# Side-chain swaps in a minibinder directed at RsbW

The starting design is a 64-residue minibinder of two helices joined by a loop, and the model finds no dependable placement for it on its target, the serine-protein kinase RsbW of Carbonactinospora thermoautotrophica.

Target sequence: MDSLEQIHAAAPPPAGEVGEQVELALPARGYVSLARTVTTALAARVGLTVEEIEEVRIAVDEACALLIPRVPEGGRLLCRYELADGRLTVTTSAECRTTEPLPEDSFSWLVLTTLAEKVQTGRTADQAYIRWSKSRATEGDA

Starting binder sequence: GVSEEELRFLERLIRALIRSIFRIIRRNRRVRRGGDPDELKRLFRKELRKLYFIYQELKKLAEE

A model of the two together, with the target as the first chain:
Amino acid sequence: MDSLEQIHAAAPPPAGEVGEQVELALPARGYVSLARTVTTALAARVGLTVEEIEEVRIAVDEACALLIPRVPEGGRLLCRYELADGRLTVTTSAECRTTEPLPEDSFSWLVLTTLAEKVQTGRTADQAYIRWSKSRATEGDA
Amino acid sequence: GVSEEELRFLERLIRALIRSIFRIIRRNRRVRRGGDPDELKRLFRKELRKLYFIYQELKKLAEE
């Protein structure tokens, strides 16, 4: 079983209805701009507004900022995308070189939880993930 | 240019603003004061996007 399958095991599958799914495996260092580009294209595909897509761009950056420092040299990120009912859910996972929890008192965490929805993290001894979502605003919703 | 100290100061200001605004929103929900809490959140997110853009531009300048 290779490292990508181990990374998948760290993140629980999303609950509920199955929509379109996309997976992207990237080197952790130097590829955040590609992750941002793919994520914003998928945000557009689910019908998010220009403003919501800008918030997605920020969310990608801050989620990566939380994970990448913990990924060993040469390590990879697996980005899993779920598209359903006007909602984009992003799960970024990686092998981690530390057992410490992701820092929930950090600037990155505060920005991510402000601009994104349903922010969730988890970890095992050598894997970690961050899951967050963004949904199209509805009547009476923010 | 922009120094590391100036960037850290801006981070602290953004952090303080976020915490303050969400504290106000939570209080308004409990006591049912005037103003729509969801509209307040939307307006705040709009301003946060502007501040974050400025922060990123300054961060780039500090790294040159």

All structures and effects described here are computed, not measured by experiment. Each variant is built from the current lead, initially the starting design, and compared with it. Swapped residues always belong to the binder.

## 1. Ile14Ala + Arg19Ser + Leu48Phe

Ile14 and Arg19 lie in the first helix and Leu48 in the second, none with an assignable partner. With these swaps in place, binding is predicted to be weaker than for the current lead. The variant also lacks a reliable placement, so contacts cannot explain the loss.

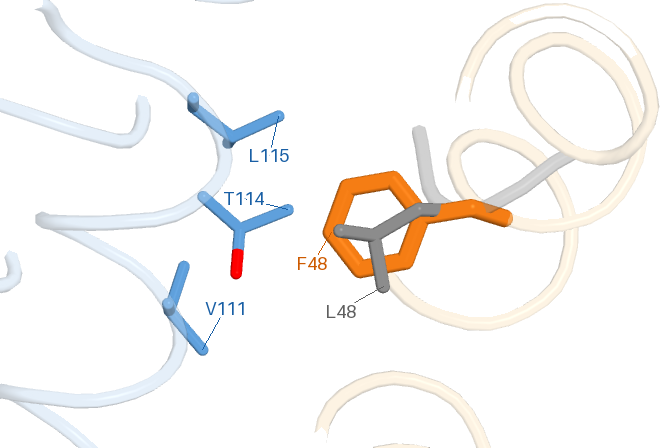
Leu48Phe beside target Val111, Thr114 and Leu115, with the old side chain gray, the new one orange and target residues blue. Here and below, any dashes link polar atoms that lie close in one sampled model; the text follows the consensus of the predictions, so the two can differ.

## 2. Ile14Asp

This swap puts a carboxylate in place of a first-helix hydrocarbon whose contacts are unknown. Its predicted effect on binding is a reduction. The position of the binder remains uncertain, though aspartate is generally a poor helix former and costly to bury.

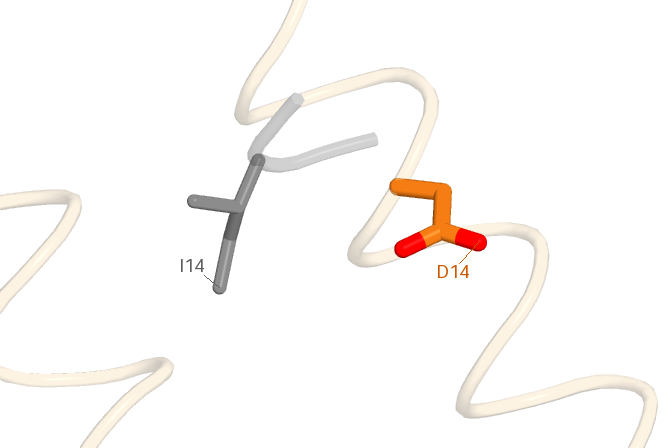
Ile14Asp, with the old binder laid onto the new pose and no target residue near enough to draw.

## 3. Phe22Gln + Asp38Glu + Arg49Phe

Phe22 belongs to the first helix, and Asp38 and Arg49 to the second; none has established contacts. Computed affinity for the target worsens. No trustworthy complex emerges, and the loss cannot be traced to any one swap.

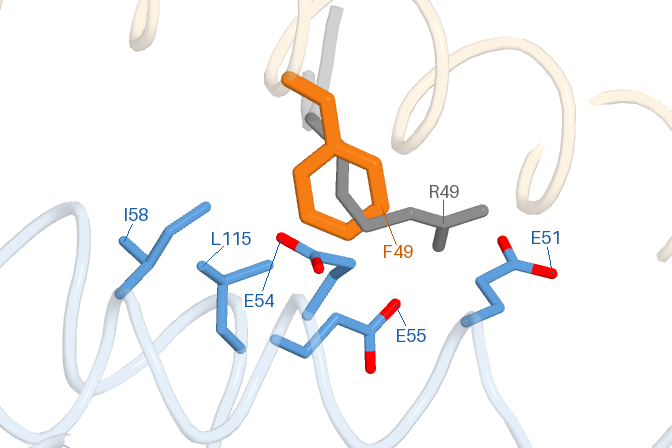
Arg49Phe with target Glu51, Glu54, Glu55, Ile58 and Leu115.

## 4. Tyr52Gly

Tyr52, in the second helix and without a defined partner, gives up its whole side chain. Against the current lead, this variant loses on predicted affinity. Its placement is still unresolved, but glycine may both loosen the helix and remove useful binding surface. The starting design remains the lead.

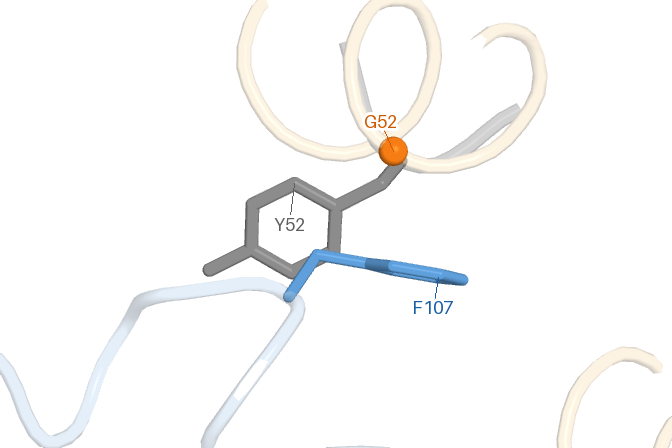
Tyr52Gly and target Phe107, with the old binder laid onto the new pose.

## 5. Gly34Leu + Gln56Arg + Lys60Glu

Gly34 sits in the loop, and Gln56 and Lys60 late in the second helix, all without known contacts. Where these swaps are made, predicted affinity climbs sharply, and the variant becomes the current lead.

The binder now has a defined position. Arg56 forms a salt bridge with the target's Asp61, despite lying near the positive charges of target Arg36 and Arg57. Glu60 pairs with that same Arg36, while Leu34 makes no lasting contact. Complementary charges plausibly help to locate the helix, although no swap can be credited individually.

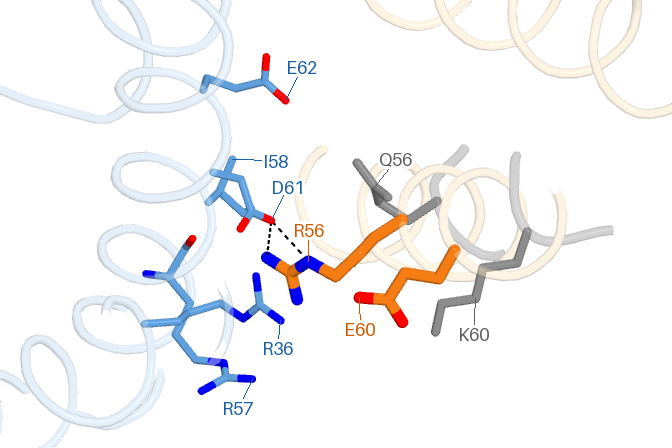
Gln56Arg + Lys60Glu with target Arg36, Arg57, Ile58, Asp61 and Glu62.

## 6. Arg15Lys + Arg49Glu + Arg56Lys

In the first helix, Arg15 hydrogen-bonds to the backbone of target Asp105 and rests against target Phe107 and Leu110. In the second, Arg49 lies along the target's Glu51, Glu54 and Glu55, forming a salt bridge with the last, and Arg56 pairs with target Asp61. Relative to the current lead, the swaps make the modelled interaction weaker.

The binder docks differently: Lys15 meets target Leu110 and Thr114, Glu49 meets target Phe107, and Lys56 pairs with target Asp105. In the former arrangement Glu49 would face a cluster of like charges, which may explain the move.

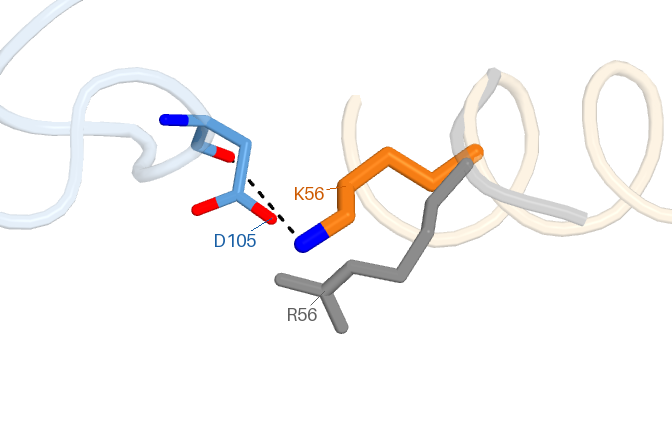
Arg56Lys and target Asp105, with the old binder laid onto the new pose.

## 7. Arg15Gln + Phe22Leu + Tyr52Met

Arg15 engages the target around Asp105, and Phe22 grazes target Thr114. Tyr52 leans on target Ile58 and Glu62 and hydrogen-bonds to target Asp61 and Glu62. With the swaps in place, predicted binding is about the same as for the current lead, which is kept.

Gln15 reproduces the arginine's contacts, and Leu22 still only brushes the target. Met52 exchanges the hydrogen bonds for nonpolar contact with target Ile58, Phe107 and Val111. Elsewhere some packing is gained and some lost, and the binder's Glu60 loses its salt bridge, so the changes may simply cancel.

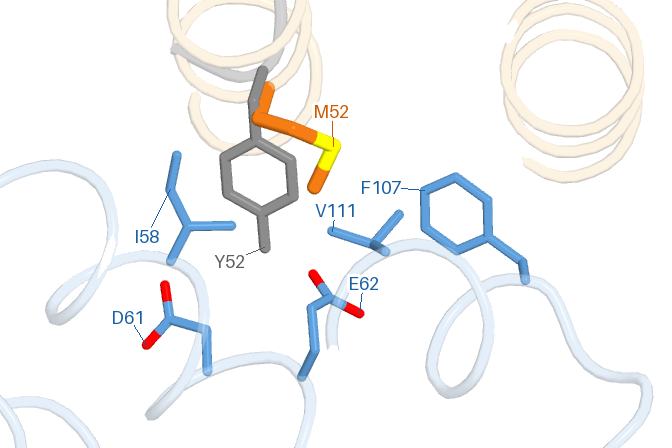
Tyr52Met with target Ile58, Asp61, Glu62, Phe107 and Val111.

## 8. Glu11Gln

Glu11, in the first helix, rests against the target's Phe107, and the swap removes its charge while preserving its size. The computed effect on binding is a reduction. Gln11 has no persistent contact with the target, so lost packing against the ring may be responsible.

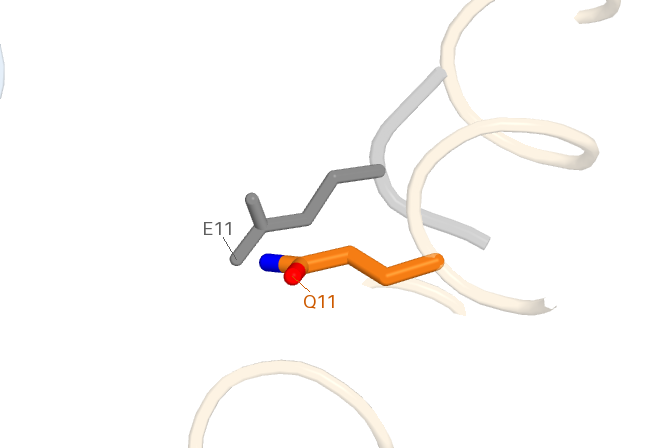
Glu11Gln, with the old binder laid onto the new pose and no target residue within drawing range.

## 9. Arg45His

From the second helix, Arg45 forms a salt bridge with target Glu55, hydrogen-bonds to the backbone of target Thr114 and lies against target Leu115, close to the like charge of target Lys134. Predicted affinity worsens greatly.

The binder shifts, bringing His45 to target Glu62 and Phe107. Its Arg15 leaves that phenylalanine, and its Tyr52 loses the hydrogen bond to target Asp61. Histidine, shorter and mostly uncharged, probably cannot span the acidic and nonpolar partners as arginine does.

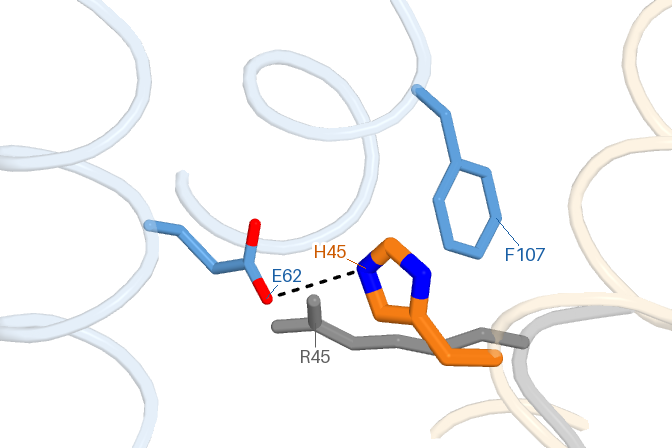
Arg45His with target Glu62 and Phe107, the old binder laid onto the new pose.

## 10. Ile14Asp + Arg49Lys + Tyr52Trp

Ile14 contacts target Phe107, Arg49 lines the target's glutamate cluster, and Tyr52 bonds to target Asp61 and Glu62. Against the current lead, the variant loses heavily on predicted affinity. It can no longer be placed with confidence. A carboxylate facing an aromatic ring is a likely liability, but the bulkier tryptophan and shorter lysine may contribute.

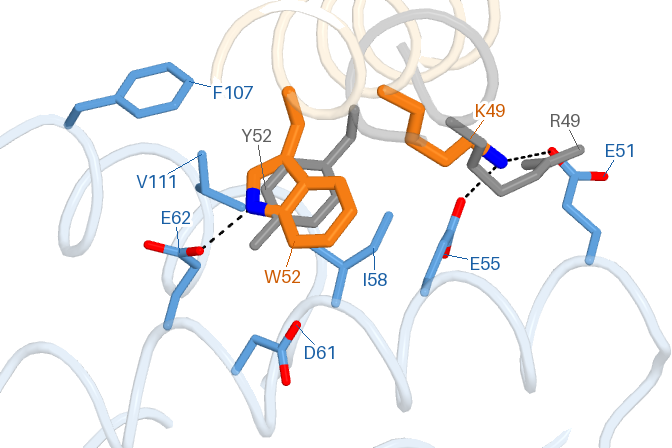
Tyr52Trp + Arg49Lys with target residues including Glu55, Ile58, Glu62 and Phe107.

## 11. Ile14Phe

Here Ile14, which touches the target's Phe107, becomes a larger, aromatic residue. Where this swap is made, predicted affinity falls steeply. The defined binding position disappears, suggesting that hydrophobicity is not enough and that the site also depends on isoleucine's size and shape.

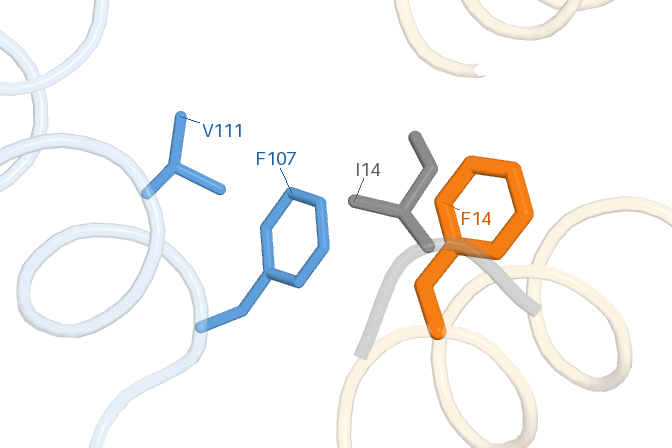
Ile14Phe beside target Phe107 and Val111.

## 12. Arg42Asn + Arg45His + Arg56His

Of these second-helix arginines, Arg42 has no regular partner, whereas Arg45 and Arg56 pair with target Glu55 and Asp61 respectively. Relative to the current lead, the swaps make the predicted interaction weaker.

In a different docking arrangement, His45 lies against target Ser106 and Phe107 and bonds to the latter's backbone, while Asn42 and His56 make no lasting contact. Losing the salt bridges probably frees the helix to move.

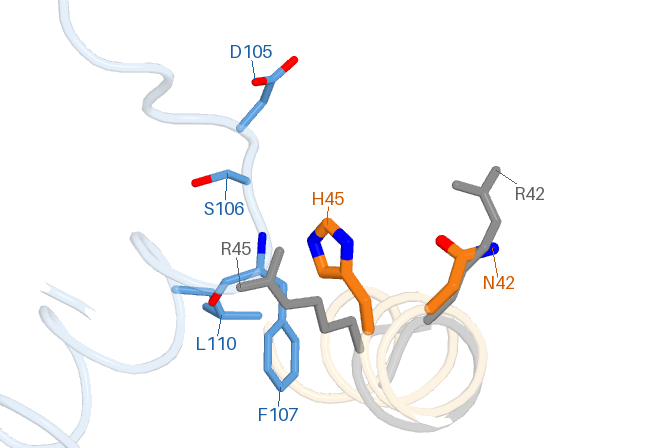
Arg45His + Arg42Asn with target Asp105, Ser106, Phe107 and Leu110, the old binder laid onto the new pose.

## 13. Arg15Ser

Arg15, bonded to the backbone of target Asp105 and lying against target Phe107 and Leu110, is shortened to serine. With this swap in place, binding is predicted to be stronger, and the variant becomes the current lead.

Ser15 only skims those nonpolar residues. However, the binder's Arg19 now reaches target Leu110, and its Phe22 and Phe44 settle against target Thr114. In exchange, its Ile18 leaves that threonine, and its Arg45 and Tyr52 lose their hydrogen bonds to target Thr114 and Asp61. A small side chain may let the helices seat better, which would fit the lack of gain in variants carrying the longer lysine or glutamine.

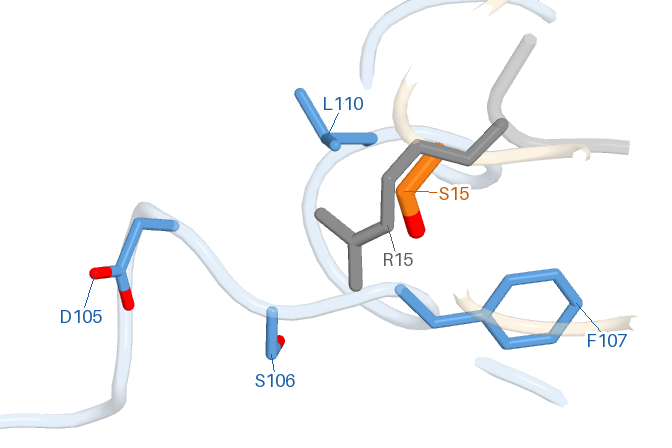
Arg15Ser with target Asp105, Ser106, Phe107 and Leu110.

## 14. Glu11Gln

Glu11 still touches target Phe107 in the Ser15 background. The predicted effect of the swap, judged against the current lead, is neutral, and it is not adopted. This time Gln11 keeps the contact, and the binder's Arg56 is no longer close to target Arg57. Taken with variant 8, this suggests that packing at position 11 matters more than charge.

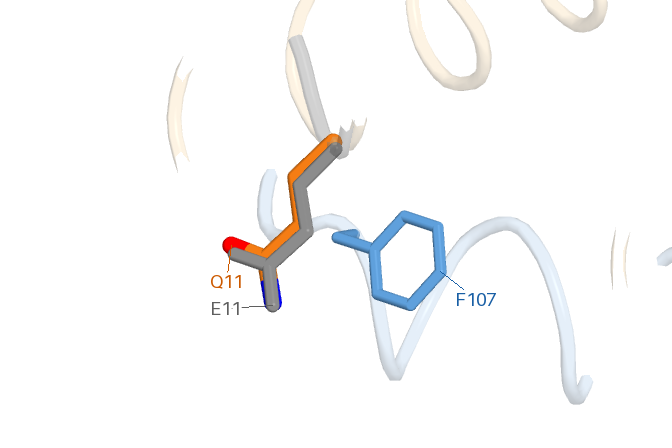
Glu11Gln beside target Phe107.

## 15. Glu11Gln + Pro37Ala + Arg45His

Glu11 touches target Phe107, while Pro37, early in the second helix, has no steady partner. Arg45 pairs with target Glu55 and lies across target Thr114 and Leu115. Computed affinity worsens severely.

The binder adopts another pose, with Gln11 bonded to the backbone of target Thr114, His45 against target Ser106 and Phe107, and Ala37 unengaged. His45 is the likeliest cause, since it is highly damaging alone and every variant carrying it is displaced.

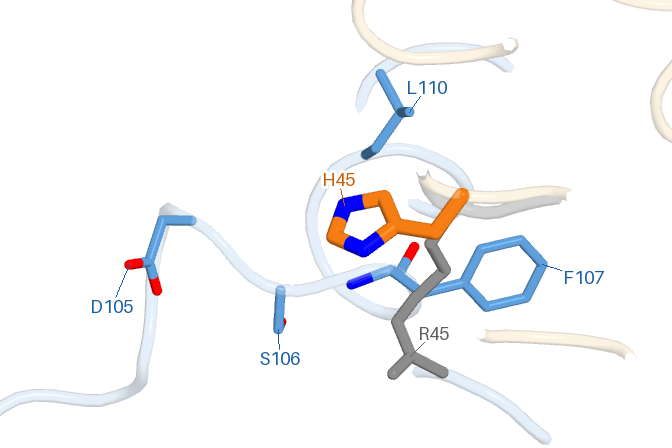
Arg45His with target Asp105, Ser106, Phe107 and Leu110, the old binder laid onto the new pose.

## 16. Val2Thr + Ser3Val + Glu63Ala

Val2 and Ser3 lie in the N-terminal tail and Glu63 at the end of the second helix, none in sustained contact with the target. Against the current lead, the variant ties on predicted affinity and is not retained. The new residues are equally unengaged, which probably explains the tie, although the binder's Arg49 gains contact with target Ile58.

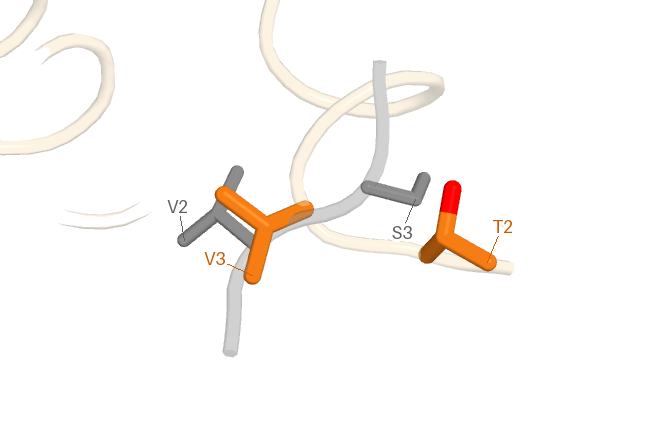
Val2Thr + Ser3Val, with the old binder laid onto the new pose and no target residue close enough to show.

## The resulting design and what the target favors

The best design is variant 13, carrying Arg15Ser + Gly34Leu + Gln56Arg + Lys60Glu. It has a confidently modelled interface and is predicted to bind far better than the starting design.

Final binder sequence: GVSEEELRFLERLISALIRSIFRIIRRNRRVRRLGDPDELKRLFRKELRKLYFIYRELKELAEE

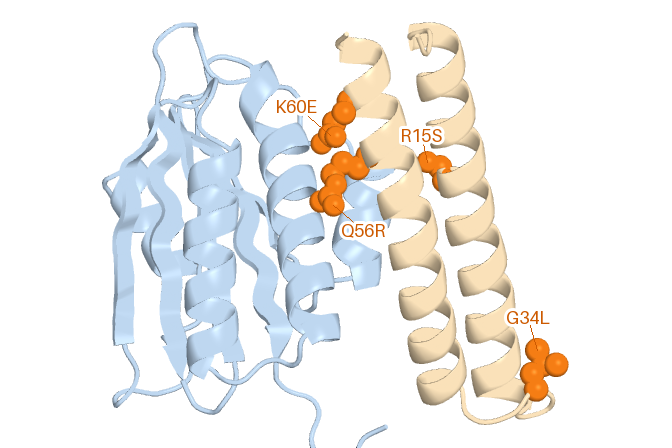
The final complex, with the target pale blue, the binder pale orange and side chains that differ from the start as orange spheres.

The predictions favor a binder that covers the target's largely nonpolar helical patch of Phe107, Leu110, Val111, Thr114 and Leu115. The binder's Ile14, Ile18, Phe22, Phe44, Leu48 and Tyr55 supply hydrophobic surface there, assisted by Glu11. Isoleucine is preferred at position 14 and a small residue at 15, with neighboring Arg19 bonding to the backbone of target Asp105.

Facing the target's acidic helix, the predictions favor long, positive side chains at binder positions 45 and 49, where both arginines pair with target Glu55. The binder's Tyr52 spans the two regions, combining nonpolar packing with a hydrogen bond to target Glu62, although methionine is tolerated in one combination. Leu34, Arg56 and Glu60 are best kept together, as their gain is never separated and the salt bridges first seen with them are not evident in the final model.

The clearest swaps to avoid are histidine at 45, phenylalanine or aspartate at 14, and glycine at 52, with an acid at 49 also suspect. The changes tried at the termini make little predicted difference.